# An antibody Fv against a ubiquitin-like domain from Oscillospiraceae

The binder covers the target's N-terminal segment, a nearby strand with its adjoining loop, one face of a helix and a patch around an arginine. The target is a ubiquitin-like domain-containing protein from Oscillospiraceae. All structures and binding outcomes here come from computation, and none has been measured.

Target: MVISMKKISVAVTVPALGNIYDFIVPDSLSVAHVQQLMARILCSEYGVQQGAEELSLFDKADGTVLRQECSFRQLGITDGAQLVLM

Starting Fv: VH: EVKLEESGGGLVQPGGSMKLSCVASGITLSDFSASWVRQSPEKGLEWVAEIKRKSDNYATHYAASVKGRFTISRDDSKSSVYLQMNNLRPEDTGIYYCTTWSDDMTNKNYWGQGTSLTVSS VL: DIVLTQSPASLAVSLGQRATISCRASESHSPPYPLTMNWFQQRPGQPPKLLIYAFALRASGVPARFSGSGSGTDFSLNIHPMEEDDTAMYFCQQDDDDTVTFGGGTKLEIK

A model of the two together, with the target as the first chain:
Amino acid sequence: MVISMKKISVAVTVPALGNIYDFIVPDSLSVAHVQQLMARILCSEYGVQQGAEELSLFDKADGTVLRQECSFRQLGITDGAQLVLM
Amino acid sequence: EVKLEESGGGLVQPGGSMKLSCVASGITLSDFSASWVRQSPEKGLEWVAEIKRKSDNYATHYAASVKGRFTISRDDSKSSVYLQMNNLRPEDTGIYYCTTWSDDMTNKNYWGQGTSLTVSS
Amino acid sequence: DIVLTQSPASLAVSLGQRATISCRASESHSPPYPLTMNWFQQRPGQPPKLLIYAFALRASGVPARFSGSGSGTDFSLNIHPMEEDDTAMYFCQQDDDDTVTFGGGTKLEIK
């Protein structure tokens, strides 16, 4: 396969659901795309209500919002990162 | 316009060797990972090998079916990717595509037209 | 190792209608790995072309009538409305760290 993307594991706290969900994410994807795709996965696999696409990703350690136009790689988000989707 | 051109395919006897070349134009190849993917009616599309770009230290990976027999390499100054194939078997028969991947937010993926390899007595 | 099973092997769809191609992965991932599922189109006599990456994102220049979805081990490619230029083989593909697997392909044609 030609599309061999570097992947990282991230732990995403979703306060509306009271749970932490693990994702494997290609780090070259933009935050905007990852937010969209996480919302779809949460809806389809865990029964999350529609409207999750309006949520944002935050760095759990410092509470800052992840810039949507940047990739995880550009933001320096690495394997084992802890994030919040709210 | 981006163009990948493979060459070096042909007819070879089992146990023989062959070297494929892929020349890229319209891109800066050093920014791309490169792979060889083969296609046959019997097995469909089958990934063969990859070589990562310069920023990923040119790391290489191989499918189990070719490991130890095939070697992928690149020469960014010639905008070229190569596949050295040794100890060829009839099951290596197929069309070999060169393909490149940017592995960044632009998500650029390019394919050549392929070169045909037949391994037969 | 992951095996990707596509269905159907062949599909004929009338112009303007919906085509749905399925891909099932042999393993359920925990955490989910849908972000590494891709779809390729191969028109007769041409090399493959990337259509969908990360299970649902369209590659550059791919029309909105192509869409991807997935849940657990079950993934789908939808084409709506079907157009004549969509006659092709379609392949799903999963990118694992050290291995890469293609589905067996689905031939799509106009009914």

Numbering is sequential along each chain. Binder residues are marked heavy or light, and unmarked residues belong to the target. Each variant is compared with the parent, the best design up to that point.

## The heavy-chain loops

Heavy Arg53Pro, in CDR-H2, is predicted to diminish binding. The arginine sits near the like charge of Arg73, while proline makes no consistent contact. Removing that repulsion is not enough, perhaps because proline also constrains the loop's backbone.

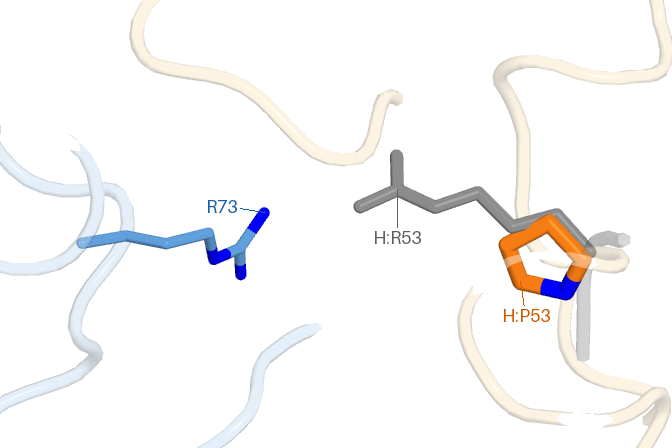
Heavy Arg53Pro beside Arg73, with the old side chain gray, the new one orange and target residues blue. In every panel, a dashed line is a polar contact in that particular model; a bond that most other predictions lack is treated as absent in the text.

With heavy Met105Pro, in CDR-H3, computed binding goes down. Methionine lies against Ser30, Cys70 and Ser71, whereas proline only grazes Ser28, Ser71 and Gln74. The short ring probably cannot fill the space that the long, flexible side chain occupies.

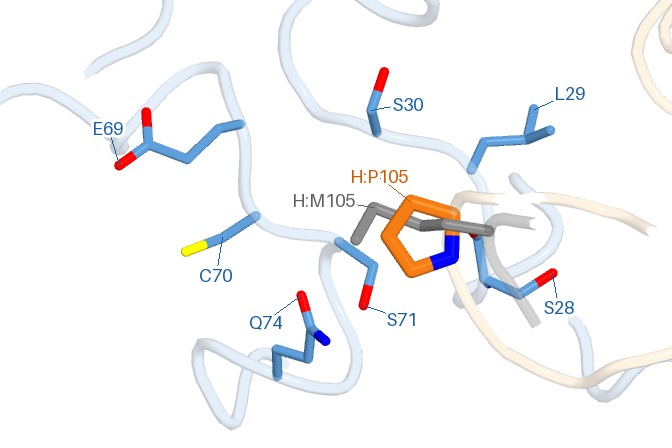
Heavy Met105Pro with Ser28, Ser30, Cys70, Ser71 and Gln74.

## The light chain along the target's strands

Light Asp95Gln, in CDR-L3, leaves computed binding about level. Glutamine keeps the contact with Ser4 and the hydrogen bond to the Met5 backbone but loses the salt bridge to Lys7. The charge therefore seems dispensable in this parent.

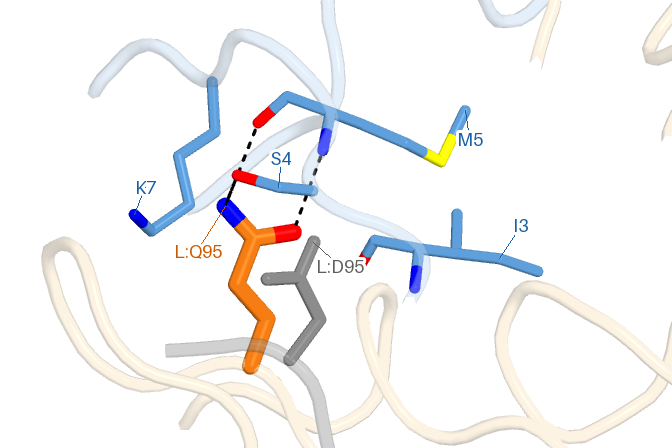
Light Asp95Gln with Ser4, Met5 and Lys7.

Light Pro34Phe, in CDR-L1, makes little predicted difference. The residue exchanges Ile41 for Ile24, one hydrophobic partner for another, and the parent stays.

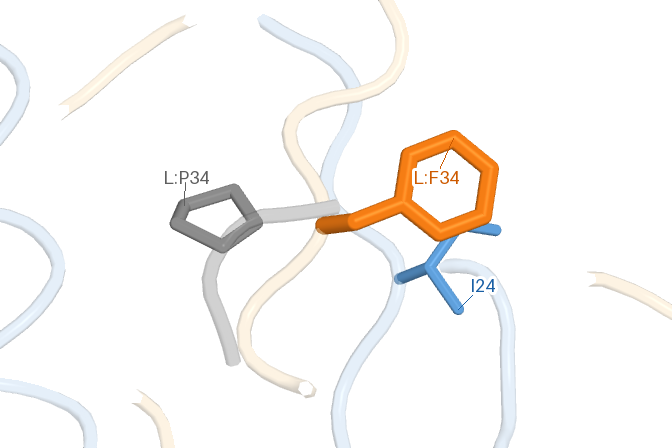
Light Pro34Phe near Ile24, with the old binder laid onto the new pose.

Light Thr36Tyr, also in CDR-L1, is predicted to boost binding. Threonine contacts only Lys7. Tyrosine keeps that contact, reaches Pro26 and hydrogen-bonds to the Ile24 backbone, while heavy Met105 gains a backbone hydrogen bond with Ser28. A ring tipped with a hydroxyl seems well suited to spanning this gap to the strand. This variant becomes the parent.

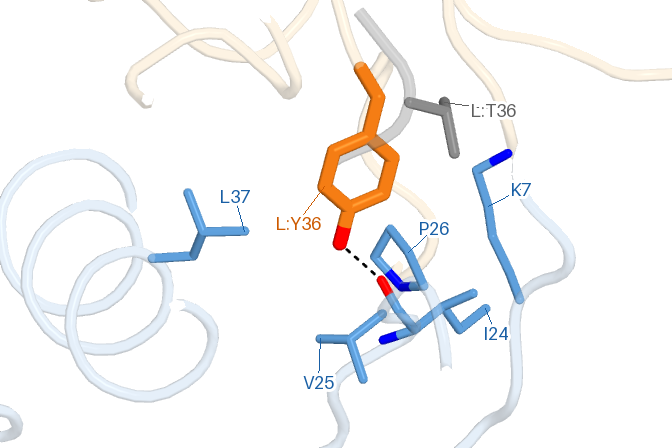
Light Thr36Tyr with Lys7, Ile24 and Pro26.

Light Pro32Arg, in the same loop, gives a poorer predicted binder. Proline rests against Asp22 and Ile24. Arginine lies along Tyr21, Asp22 and Phe23 and forms hydrogen bonds with Tyr46 and the backbones of Asp22 and Ile24. These richer contacts do not explain the result, though losing proline's rigidity may carry a cost.

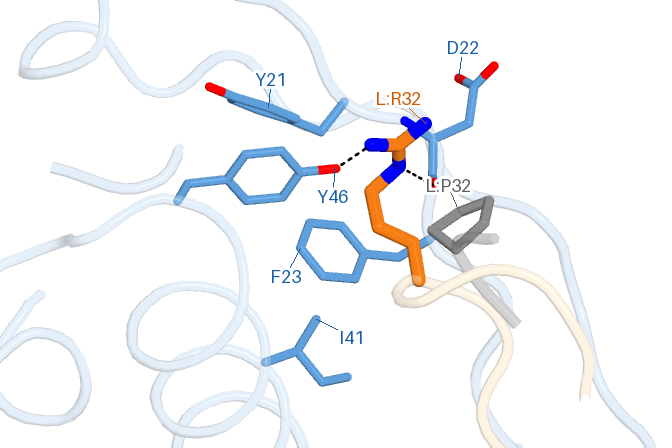
Light Pro32Arg with Tyr21, Asp22, Phe23 and Tyr46, the old binder laid onto the new pose.

## Around the target's N-terminus

Heavy Trp101Lys, in CDR-H3, is predicted to destabilize the complex. Tryptophan covers Ile3, Ser4 and Met5 and hydrogen-bonds to the Ser4 backbone, but lysine retains only Ile3. A slender, charged chain is probably a weak substitute for the broad indole on this largely nonpolar stretch.

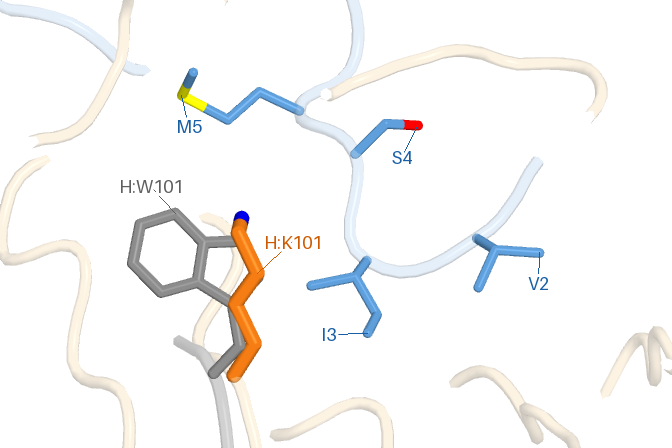
Heavy Trp101Lys with Ile3, Ser4 and Met5.

Computed binding goes up with light Val100Thr, in CDR-L3. Both residues touch Met1, and threonine offers a hydroxyl in nearly the same shape. Elsewhere, light Tyr53 gains contact with Met5, and heavy Met105 loses its bond to Ser28. These shifts do not clearly account for the gain. The edit is carried forward alongside light Tyr36.

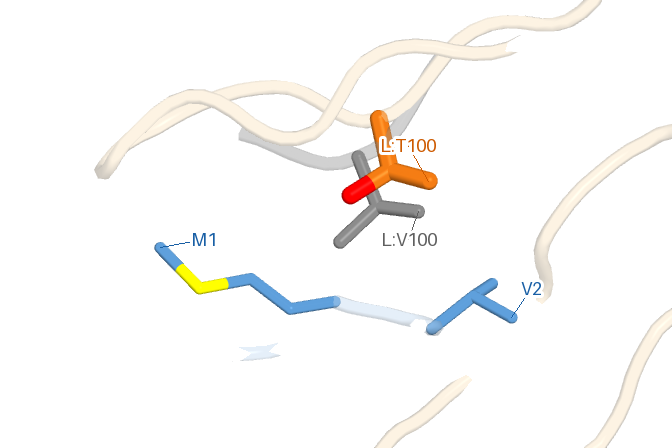
Light Val100Thr with Met1 and Val2.

## The light-chain loops and adjoining framework

Light Tyr36Thr, which restores the starting residue, is predicted to diminish binding. The Pro26 contact and the bond to the Ile24 backbone disappear, and threonine scarcely reaches Lys7. This supports the value of tyrosine's reach with light Thr100 present as well.

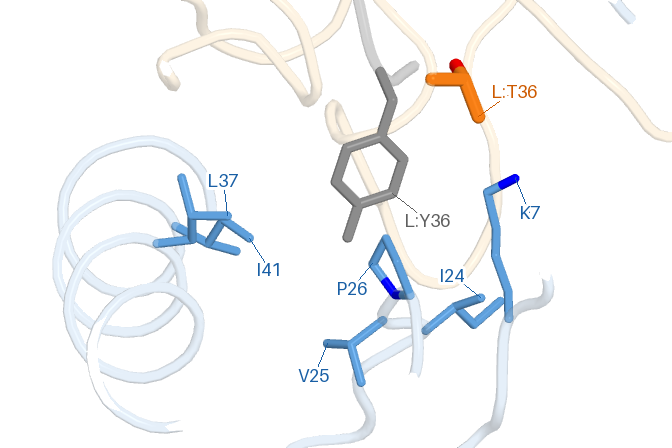
Light Tyr36Thr with Lys7, Ile24 and Pro26.

Light Asp97Ile, in CDR-L3, has no clear effect on computed binding. Aspartate only brushes Met1, and isoleucine finds no lasting partner, so the position appears peripheral. Neighbouring light Asp96 gains a salt bridge to Lys7 without evident benefit.

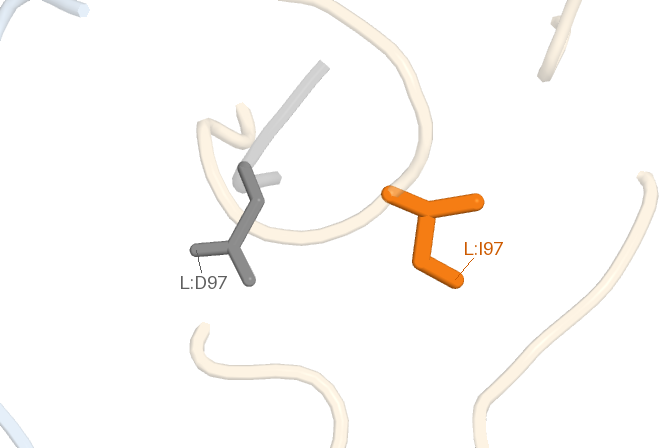
Light Asp97Ile, with the old binder laid onto the new pose and no target residue close enough to draw.

The light Pro34Ala variant is a poorer predicted binder. In this parent, proline lightly touches Ile24 and Ile41. Alanine only grazes Ile41, and light Tyr33 loses Lys7. Since phenylalanine was tolerated earlier, proline itself seems inessential, and alanine may simply offer too little nonpolar bulk.

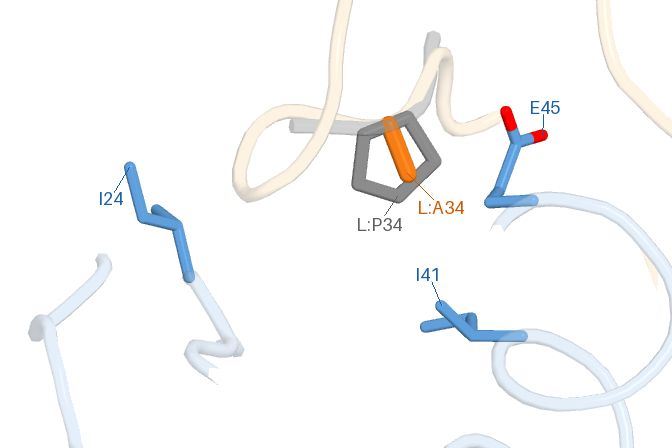
Light Pro34Ala with Ile24, Ile41 and Glu45.

With light Tyr53Phe, in the framework, computed binding holds roughly steady. Either ring sits against Met5 and Leu29, suggesting that the hydroxyl adds little. The parent keeps its tyrosine.

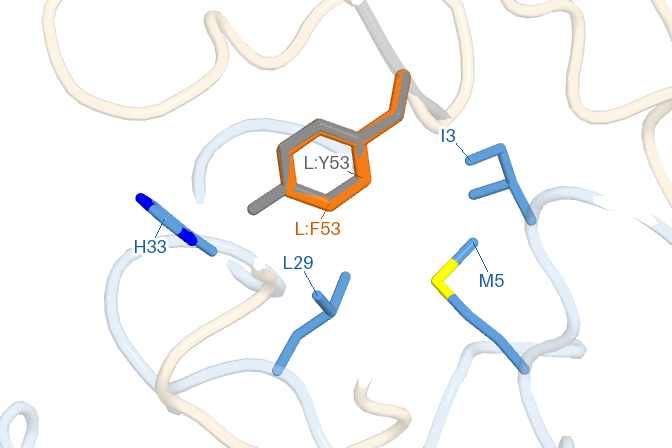
Light Tyr53Phe with Ile3, Met5, Leu29 and His33.

Light Asp95Trp is predicted to destabilize the complex. In the current parent, aspartate lies along Met1, Val2 and Ile3 and hydrogen-bonds to the Val2 and Ile3 backbones. Tryptophan instead contacts Ile3, Ser4, Met5 and Lys7 without those bonds, and heavy Lys52 loses its bond to Ser4. Together with the earlier glutamine variant, this suggests a need for a modestly sized polar group that can bond to the target's backbone.

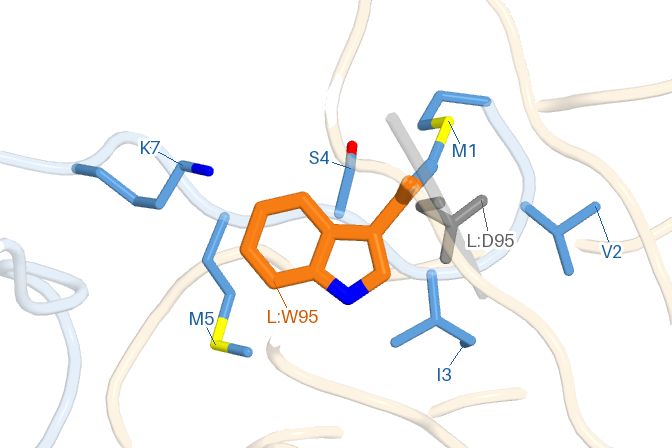
Light Asp95Trp with the stretch from Met1 to Met5, and Lys7.

Light Pro31Ala, in CDR-L1, is about neutral for predicted binding. A glancing contact with Glu45 gives way to contact with Tyr46. This edge of the loop seems able to adjust, and the parent is unchanged.

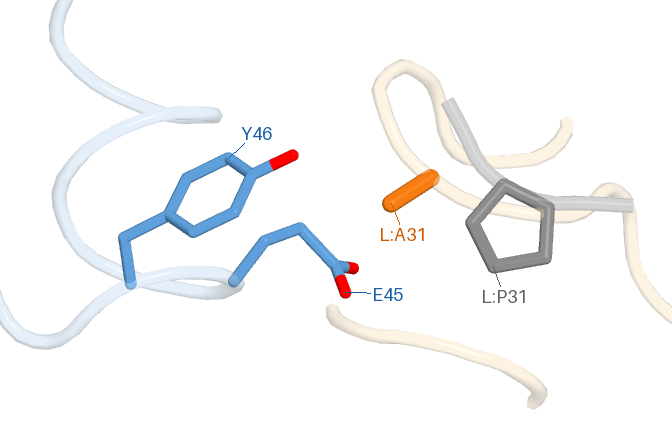
Light Pro31Ala with Glu45 and Tyr46.

## Near the target's arginines

Computed binding goes down with heavy Asp103Phe, in CDR-H3. Aspartate touches Met5, hydrogen-bonds to Ser28 and the Lys6 backbone, and holds Arg73 through a salt bridge and a backbone hydrogen bond. Phenylalanine keeps only Met5, and heavy Met105 loses Ser30 and Cys70. Heavy Asp104 takes up a salt bridge to Arg73, but this apparently cannot replace the wider polar network.

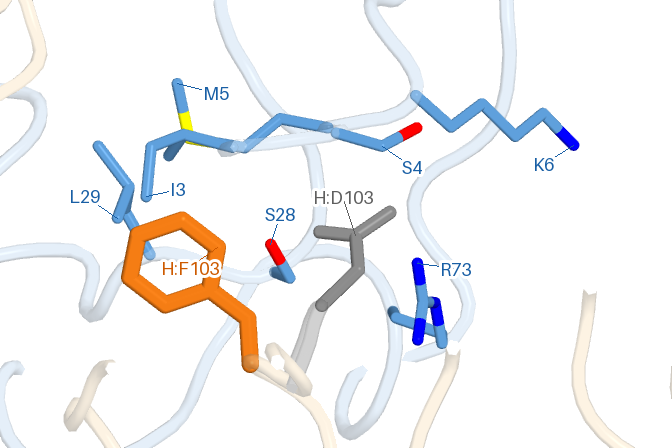
Heavy Asp103Phe with Met5, Lys6, Ser28 and Arg73.

Next door, heavy Asp104Asn leaves predicted binding essentially unchanged and is not kept. Both side chains only skim Ser28 and Arg73, so this charge likely matters little while heavy Asp103 engages the arginine.

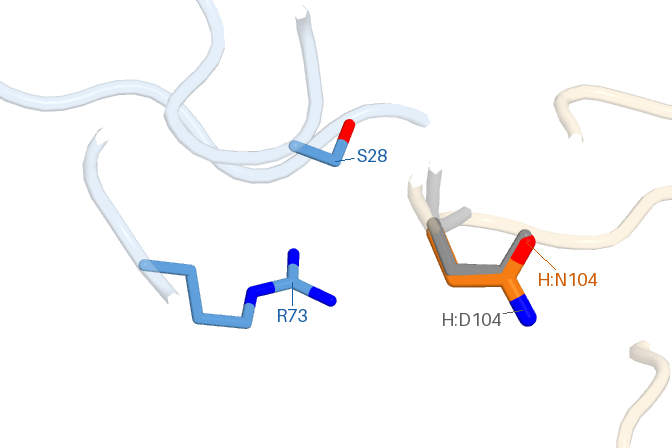
Heavy Asp104Asn with Ser28 and Arg73.

Light Ala56Asp, in CDR-L2, is predicted to diminish binding. Aspartate preserves alanine's contact with Arg40 and adds a salt bridge to it. However, heavy Trp101 loses Met5, light Tyr33 loses Lys7 and light Tyr53 loses Leu29. The new ion pair may come at the expense of the fit elsewhere.

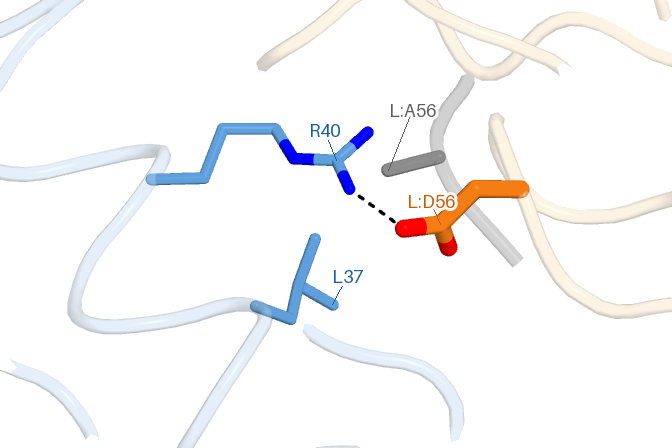
Light Ala56Asp with Leu37 and Arg40.

## The resulting complex

The best design carries light Thr36Tyr and light Val100Thr. It is a far better predicted binder than the starting Fv, and its interface is modelled with confidence.

Final Fv: VH: EVKLEESGGGLVQPGGSMKLSCVASGITLSDFSASWVRQSPEKGLEWVAEIKRKSDNYATHYAASVKGRFTISRDDSKSSVYLQMNNLRPEDTGIYYCTTWSDDMTNKNYWGQGTSLTVSS VL: DIVLTQSPASLAVSLGQRATISCRASESHSPPYPLYMNWFQQRPGQPPKLLIYAFALRASGVPARFSGSGSGTDFSLNIHPMEEDDTAMYFCQQDDDDTTTFGGGTKLEIK

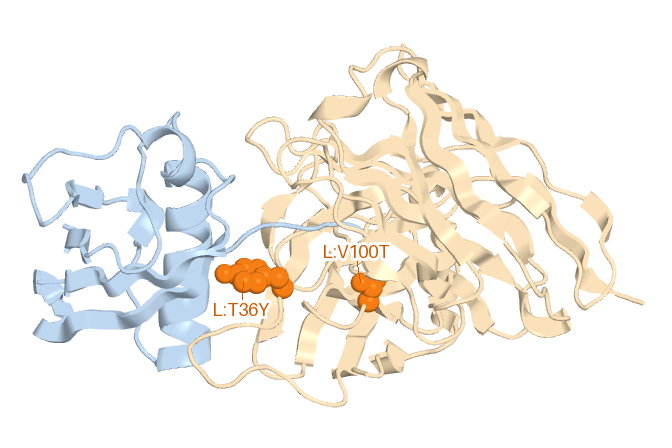
The whole final complex, with the target pale blue, the binder pale orange and side chains that differ from the start as orange spheres.

## What the target wants from a binder

The predictions favor enclosing the target's N-terminal segment with both nonpolar surface and backbone hydrogen bonds. That means a broad aromatic at heavy 101 over Ile3 to Met5, and a modestly sized polar residue at light 95. Threonine is preferred to valine at light 100 beside Met1, and tyrosine at light 36 links Lys7, Ile24 and Pro26.

Near Arg73, they favor aspartate at heavy 103 for its polar network and methionine at heavy 105 for its reach to Ser30, Cys70 and Ser71. An aromatic ring at light 53 covers Met5 and Leu29. Light Phe55 and Leu57 cover the helix around Leu37 in the model, though neither was varied.

The predictions disfavor proline at heavy 53 or 105, lysine at heavy 101, bulky aromatics at heavy 103 or light 95, and shrinking light 34 or 36. Light 31, light 97 and heavy 104 each tolerate the substitution tried. Arginine at light 32 and aspartate at light 56 are best avoided: both add polar contacts yet lower computed binding, so a new bond has to be judged with the whole interface.